User: A tyrosine on one of the target's loops is surrounded by side chains from this nanobody. The target is a DUF6194 domain-containing protein from Pseudonocardia.

Target sequence: MDIASIRQHIVDTHPGTSVLEAHGDLYFVHDPARDLPPERQLPWATIVTSDAHDTASRLDRPGVFRLNLGLPKALFADLWPDDAEHDPTALDVLVPHPVYGPMHWVAVLNPDTTWPAVRDLLAHAHALAERKYANASRRRDGA

Starting nanobody: QVQLQESGGGLVQPGGSLRLSCAASGTGFLPLGMGWYRQAPGKERELVASIFMESLENYAESVEGRFTISRDNVKNTLYLQMNSLKPEDTAMYYCRDDTFESWGQGTQVTVSS

Backbone model:
Amino acid sequence: MDIASIRQHIVDTHPGTSVLEAHGDLYFVHDPARDLPPERQLPWATIVTSDAHDTASRLDRPGVFRLNLGLPKALFADLWPDDAEHDPTALDVLVPHPVYGPMHWVAVLNPDTTWPAVRDLLAHAHALAERKYANASRRRDGA
Amino acid sequence: QVQLQESGGGLVQPGGSLRLSCAASGTGFLPLGMGWYRQAPGKERELVASIFMESLENYAESVEGRFTISRDNVKNTLYLQMNSLKPEDTAMYYCRDDTFESWGQGTQVTVSS
């Protein structure tokens, strides 16, 4: 899967998703009314293409990118029930996010054979973003 | 819960600079989204700048080009570099964590000739 195909899949299959671009990176935000103020446009998935943010994945290799997504805590725990070591530089391997793993974010470089599993995780990440959006709306509106 | 503590405020002349810091503690986890807000006397609290992780930055139009938000994940600290300060930047400045929805107690910035 390349970046363009992953972007198209995410926006076509996850209602309410907007794409923000910054510094060659993509940020996927759940904003179904397209009216969130910028500080509430919190990405539920990102695609990063350089070592500008962190150097853990060696994104300085030609054509290498990292897809990141935020999972529900229980699902994250099921993927890695112990503290085994992970290689965040490996292509096509699902790992905890090298910086934001403690916030239940996961990462994969250039998903290929992992794409069916990653696609299913994207659906869970989007559902979590929908719940956070609905909960935040109730707090504002008193619903 | 995350606990937030601001510092770096003070009195400065117009055209001057200040660097605000916000130390985050409490949970052992890094907040995903953070921001700086300000409230001048008699006005509503308003966003100054926000950041997601290390890179997705947003600025209020009134401060764009003069203020820079950044963070250090080793120190778990959010920064606001404020340059070319104006009297209208006078306010109490607050740090906020959007993940846990926590606020700091604020640090006063006063820009006066």

How do the two fit together?

Reply: The structures and binding effects here, however plausible, are computed and not measured. Numbering runs sequentially along each chain, with no antibody scheme. That tyrosine is the target's Tyr100, touched by the binder's Leu30 and Leu32 in CDR1, Met53 and Glu54 in CDR2, and framework Asn73. CDR2 also reaches the target's Tyr27, Pro43 and Trp105, while CDR3 meets its Met103 and Arg139. Each new design is compared with the working design, the best so far.

User: Is the binder with L32T and L56I predicted to be better?

Reply: No, predicted worse. In the binder, Thr32 keeps the target's Tyr100 and Met103 but loses Trp105, Ile56 keeps Tyr27 but loses Pro43, and Leu30 slips off Tyr100. Both new side chains branch close to the backbone and may cover these surfaces less well than leucine, though their effects cannot be separated here.

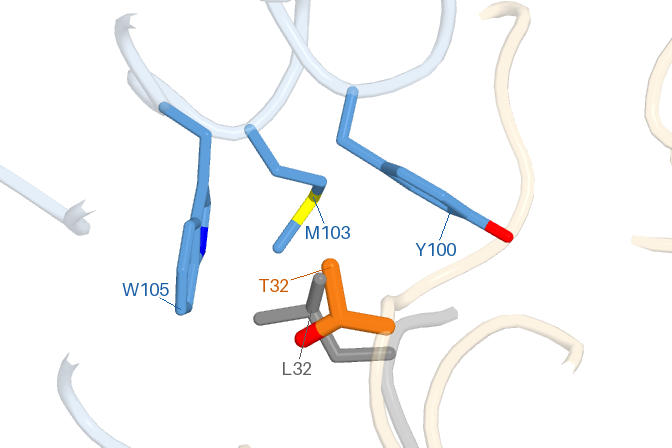
L32T beside the target's Tyr100, Met103 and Trp105, with the old side chain gray, the new one orange and target residues blue. Only one of the repeated predictions is pictured each time, with dashes for its possible hydrogen bonds; the text goes by what most predictions agree on, which may be fewer bonds.

User: What is the expected binding outcome of E54K?

Reply: Probably greatly diminished binding. The binder's Glu54 packs against the target's Tyr100 and hydrogen-bonds to it. Lysine instead lies against the target's His53, making a backbone hydrogen bond. In this setting, the new contact apparently does not make up for leaving the tyrosine.

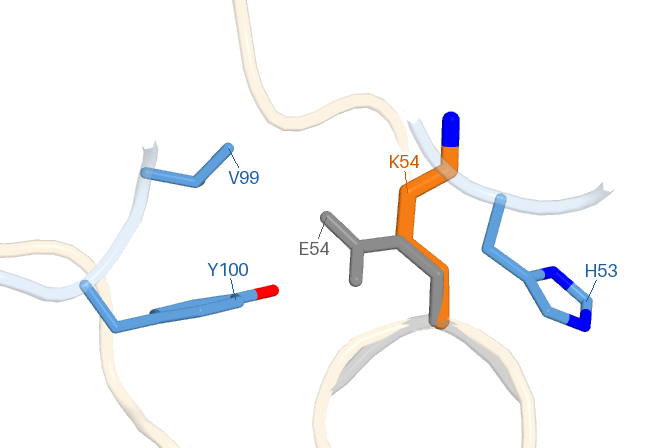
E54K with the target's His53, Val99 and Tyr100.

User: Is predicted binding better after F52L and S55I, or not?

Reply: Not better; it is worse. The binder's Phe52 rests on the target's Pro43 and Trp105, whereas leucine shifts to Glu39, Gln41 and Leu42. Ile55 touches the target's Tyr27 and His53 but lacks serine's hydroxyl for bonding to Tyr27. The binder's Asn73 also loses its hydrogen bond to Tyr100, so the cost may be spread across the site.

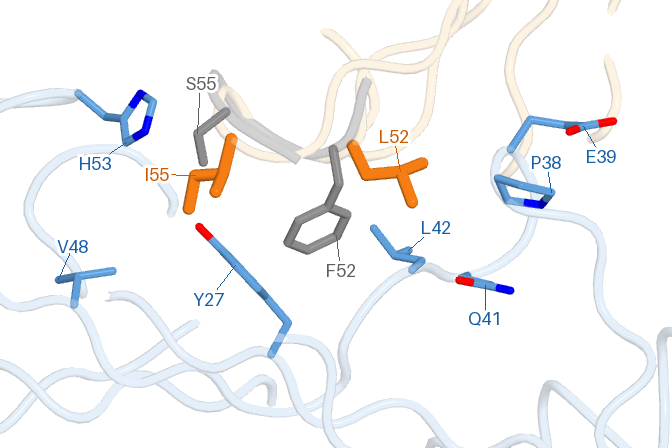
F52L and S55I near the target's Tyr27, Glu39, Gln41, Leu42 and His53.

User: What is the predicted binding consequence of F100D?

Reply: Improvement. The binder's Phe100, in CDR3, leans on the target's Met103, while aspartate makes no lasting contact. The contacts do not explain the gain, though the ring is evidently dispensable. F100D enters the working design.

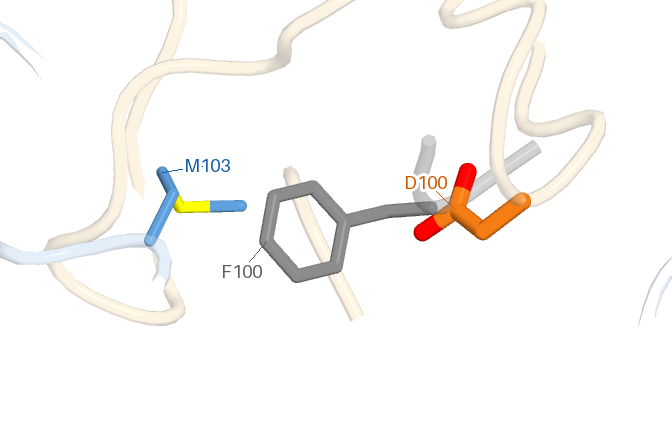
F100D beside the target's Met103.

User: Is the L30M and L32F variant predicted to be the better binder?

Reply: No, predicted far worse. The binder's Met30 gives up leucine's contact with the target's Tyr100, and Phe32 keeps Tyr100 and Met103 but misses Trp105. Threonine at 32 also loses Trp105, which suggests that leucine's shape matters there, although position 30 may share the blame.

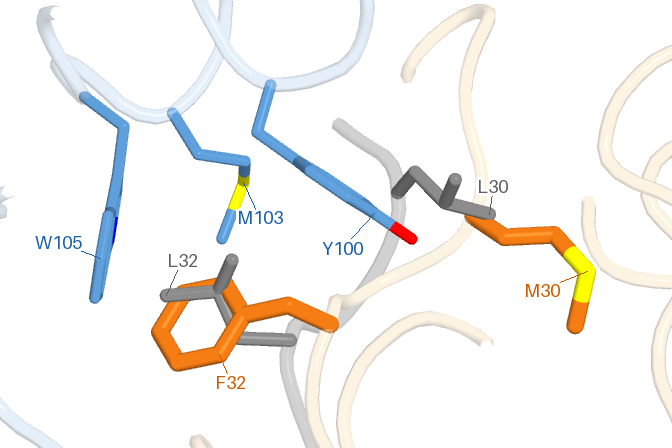
L30M and L32F with the target's Tyr100, Met103 and Trp105.

User: What is expected for binding with F52L and E101I?

Reply: Probably diminished binding. The binder's Leu52 again leaves the target's Pro43 and Trp105 for Glu39 and Gln41, while still touching Leu42. Ile101 loses glutamate's salt bridge to the target's Arg139. Neither replacement is isolated, but the recurring shift suggests that a flat aromatic ring at 52 suits the proline and tryptophan.

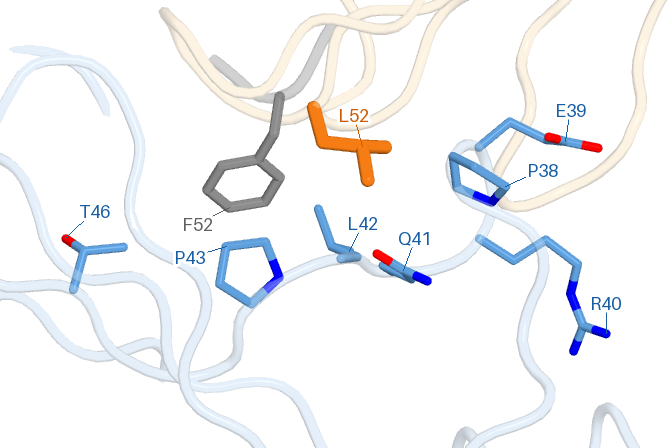
F52L near the target's Glu39, Gln41, Leu42 and Pro43.

User: Is modelled binding better after M53V and L56I, or not?

Reply: No, it is much worse. In the working design, the binder's Met53 lies against the target's Tyr100 and Trp105, and Leu56 against Tyr27 and Pro43. The variant has no reliable placement on the target, so its contacts cannot be read. Valine may be too short to stand in for methionine, but that is conjecture.

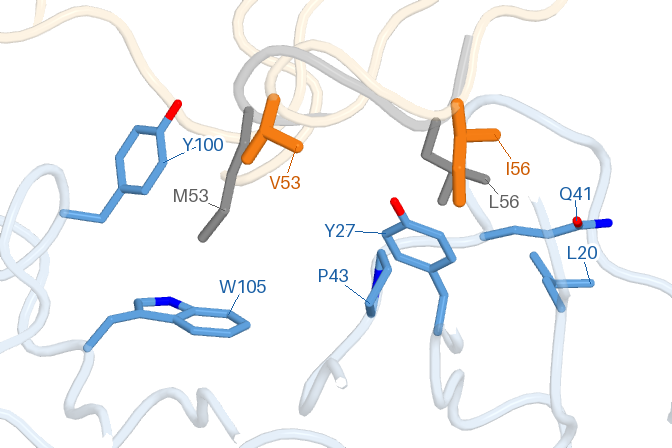
M53V and L56I with the target's Tyr27, Pro43, Tyr100 and Trp105.

User: What verdict describes predicted binding with L30G and E101D?

Reply: Decline, and a large one. The binder's Gly30 has no side chain to set against the target's Tyr100 and only grazes Met103. Asp101, shorter than glutamate, brushes the target's Arg139 without the salt bridge. Lost packing or a floppier CDR1 could be responsible, but the pair leaves the cause open.

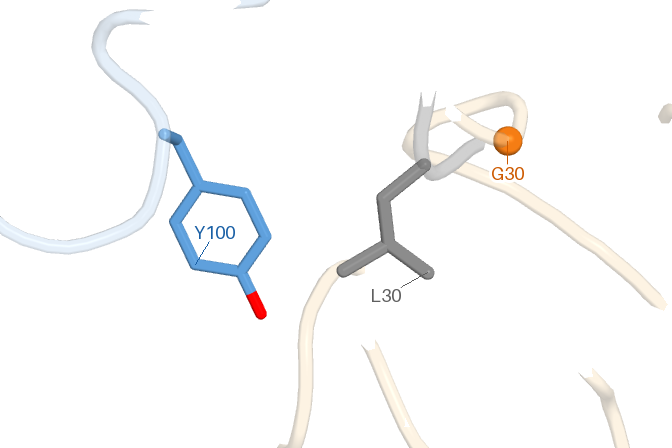
L30G beside the target's Tyr100.

User: Is L56I on its own predicted to make a better binder?

Reply: No, predicted worse. The binder's Ile56 touches the target's Tyr27 and Pro43 just as leucine does, and neighboring positions even gain contacts, so the contacts offer no clear explanation. Branching nearer the backbone may fit less comfortably. This replacement could therefore account for part of the losses in the earlier designs containing it.

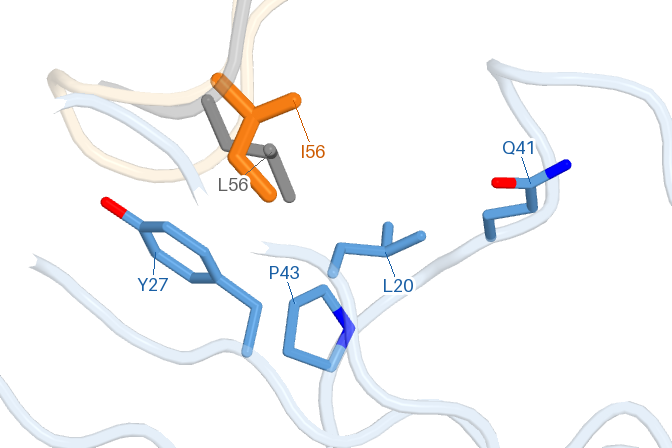
L56I among the target's Leu20, Tyr27, Gln41 and Pro43.

User: What binding outcome is expected from M53F and L56F?

Reply: Probably much weaker binding. The binder's Phe53 retains the target's Tyr100 and Trp105, and Phe56 adds Leu20 and Ala22 to Tyr27 and Pro43. However, the binder's Glu54 stops packing on Tyr100. Rigid rings may crowd CDR2; touching more of the target need not mean fitting it better.

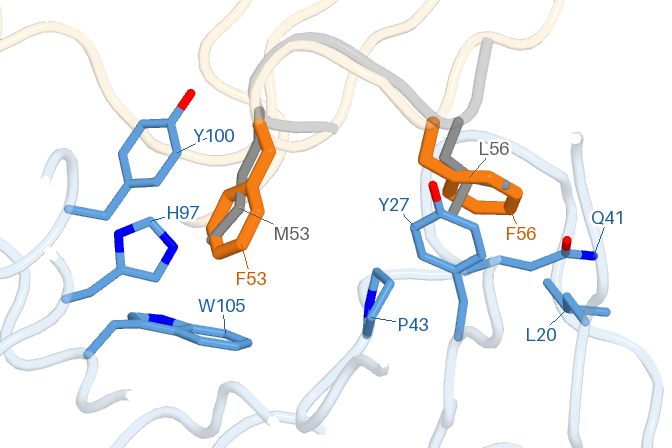
M53F and L56F near the target's Leu20, Tyr27, Pro43, Tyr100 and Trp105.

User: Is predicted binding better after N58T, or not?

Reply: Not better; about unchanged. Threonine at binder position 58 sits against the target's Pro38 as asparagine does, so either small polar side chain seems adequate. The binder's Glu54 gains a backbone hydrogen bond to His53, to no evident benefit. The working design keeps Asn58.

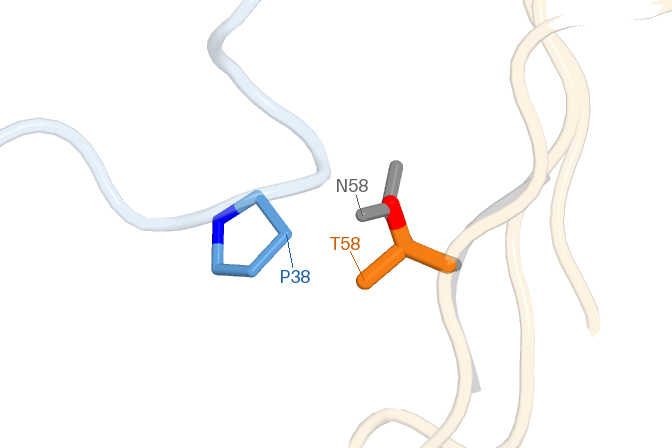
N58T beside the target's Pro38.

User: Describe the computed binding effect of D98N and E101G.

Reply: Improvement. The binder's Asn98, like aspartate, only skims the target's Glu39 and Leu42, and Gly101 gives up the salt bridge to Arg139. Elsewhere, the binder's Phe29 gains Tyr100, and Ser55 packs on Tyr27 and trades packing on His53 for a hydrogen bond. Removing a negative charge near Glu39 may help, as may a more flexible CDR3. Both replacements are carried forward, so that salt bridge appears expendable.

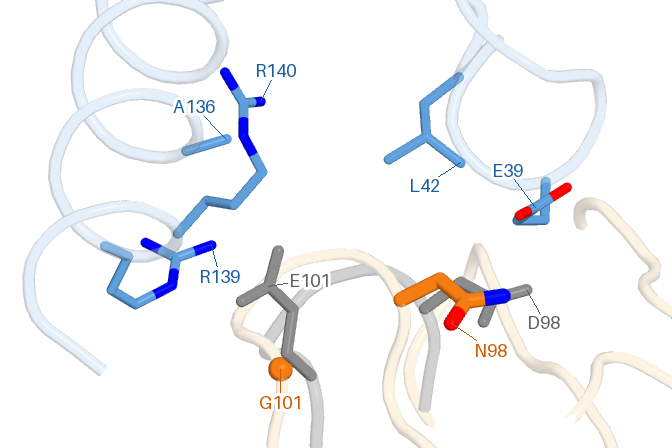
D98N and E101G near the target's Glu39, Leu42 and Arg139.

User: Is the F29K variant predicted to bind better?

Reply: No, predicted comparable. The binder's Lys29 lets go of the target's Tyr100 but keeps Pro102 and Met103. The hydrocarbon stretch of lysine can probably do much of the ring's job there. Phe29 stays.

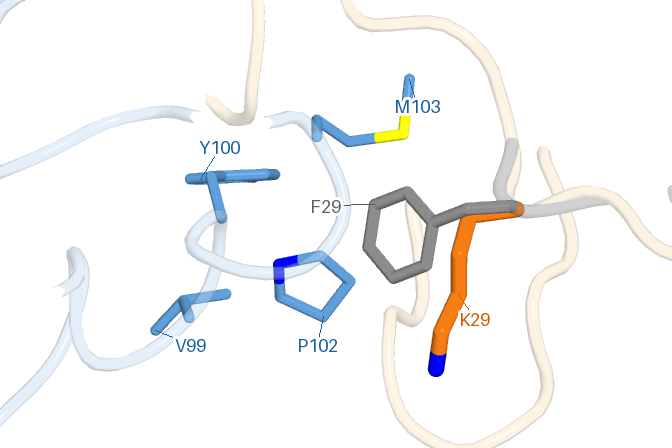
F29K with the target's Tyr100, Pro102 and Met103.

User: What is the expected outcome of E54K together with T99E?

Reply: Probably improved binding. The binder's Glu99 keeps threonine's backbone hydrogen bond to the target's Arg139, packs against Leu42 and Lys132, and forms a salt bridge with that lysine. The binder's Lys54 loses the hydrogen bond to Tyr100 and hardly meets the target, but it removes a negative charge close to the target's Asp54. Since E54K alone is predicted to hurt the starting design badly, Glu99 is a tempting explanation, but the background has changed and T99E is never tried alone. Both join the working design.

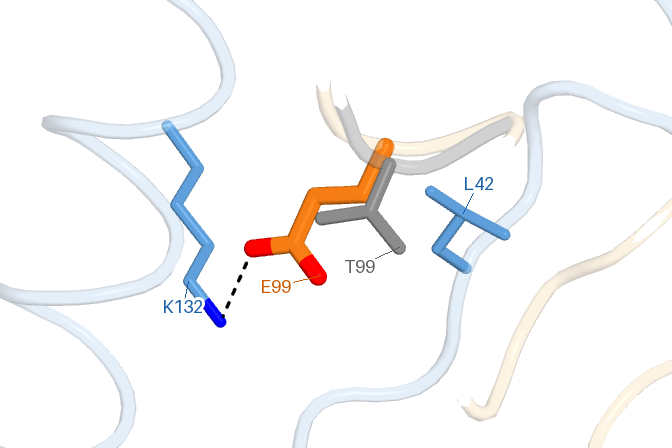
T99E beside the target's Leu42 and Lys132.

User: Is modelled binding better after S55F and R96Q, or not?

Reply: No, it is worse. The binder's Ser55 hydrogen-bonds to the target's Tyr27 and His53, whereas phenylalanine can only pack against them. Binder position 96 has no persistent contact with either side chain. Together with the isoleucine design, this suggests a preference for a small hydroxyl at 55, though neither case isolates it.

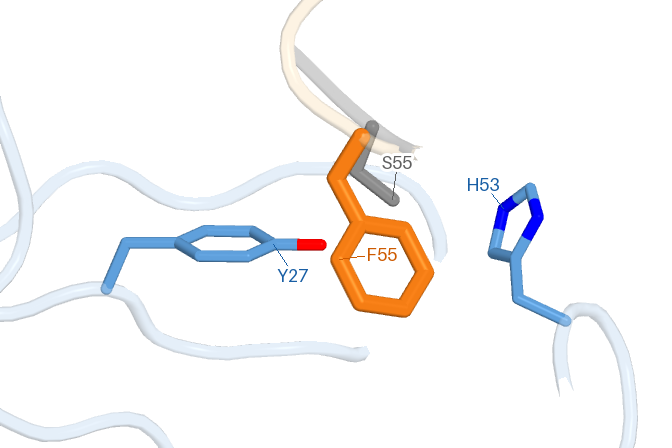
S55F with the target's Tyr27 and His53.

User: What do N58M and R96W do to predicted binding?

Reply: Decline, a steep one. The binder's Met58 still rests on the target's Pro38, Trp96 only brushes Arg40, and Asn98 even gains a hydrogen bond to the backbone of Glu39. These contacts do not account for the drop. Bulk at either position might disturb the binder's own structure.

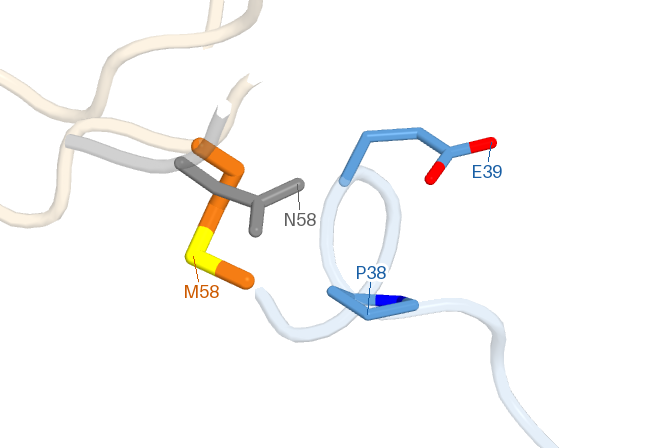
N58M near the target's Pro38 and Glu39.

User: Which design is best overall?

Reply: The one combining E54K, D98N, T99E, F100D and E101G. It is predicted to bind far better than the start, with a confidently modelled interface in which its Asp100 also makes a backbone hydrogen bond to the target's Arg139.

Final sequence: QVQLQESGGGLVQPGGSLRLSCAASGTGFLPLGMGWYRQAPGKERELVASIFMKSLENYAESVEGRFTISRDNVKNTLYLQMNSLKPEDTAMYYCRDNEDGSWGQGTQVTVSS

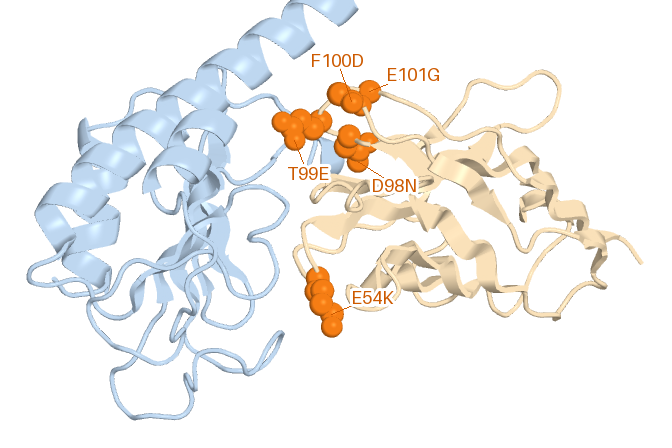
The whole final complex, with the target pale blue, the binder pale orange and side chains that differ from the start as orange spheres.

User: What does this target want from a binder?

Reply: The predictions favor keeping a closely fitted hydrophobic center. The binder's Leu32 and Met53 cover the target's Tyr100 and Trp105, aromatic Phe52 meets Pro43 and Trp105, and Leu56 lies on Tyr27 and Pro43. Designs with smaller, bulkier or differently branched side chains there fare worse, though only L56I is tested alone.

Around that center, they favor hydrogen bonding from the binder's Ser55 to the target's Tyr27 and His53, and from Asn73 to Tyr100. Binder position 29 accepts phenylalanine or lysine, and 58 asparagine or threonine. Position 54 depends on context, with lysine succeeding only alongside Glu99 and the altered CDR3.

In CDR3, the predictions favor aspartate over phenylalanine at 100, neutral Asn98 paired with Gly101, and a glutamate at 99 that reaches the target's Lys132. They counsel caution about replacing the binder's Leu30 or Arg96, and against greasy side chains at 55 or adding bulk merely to touch more of the target.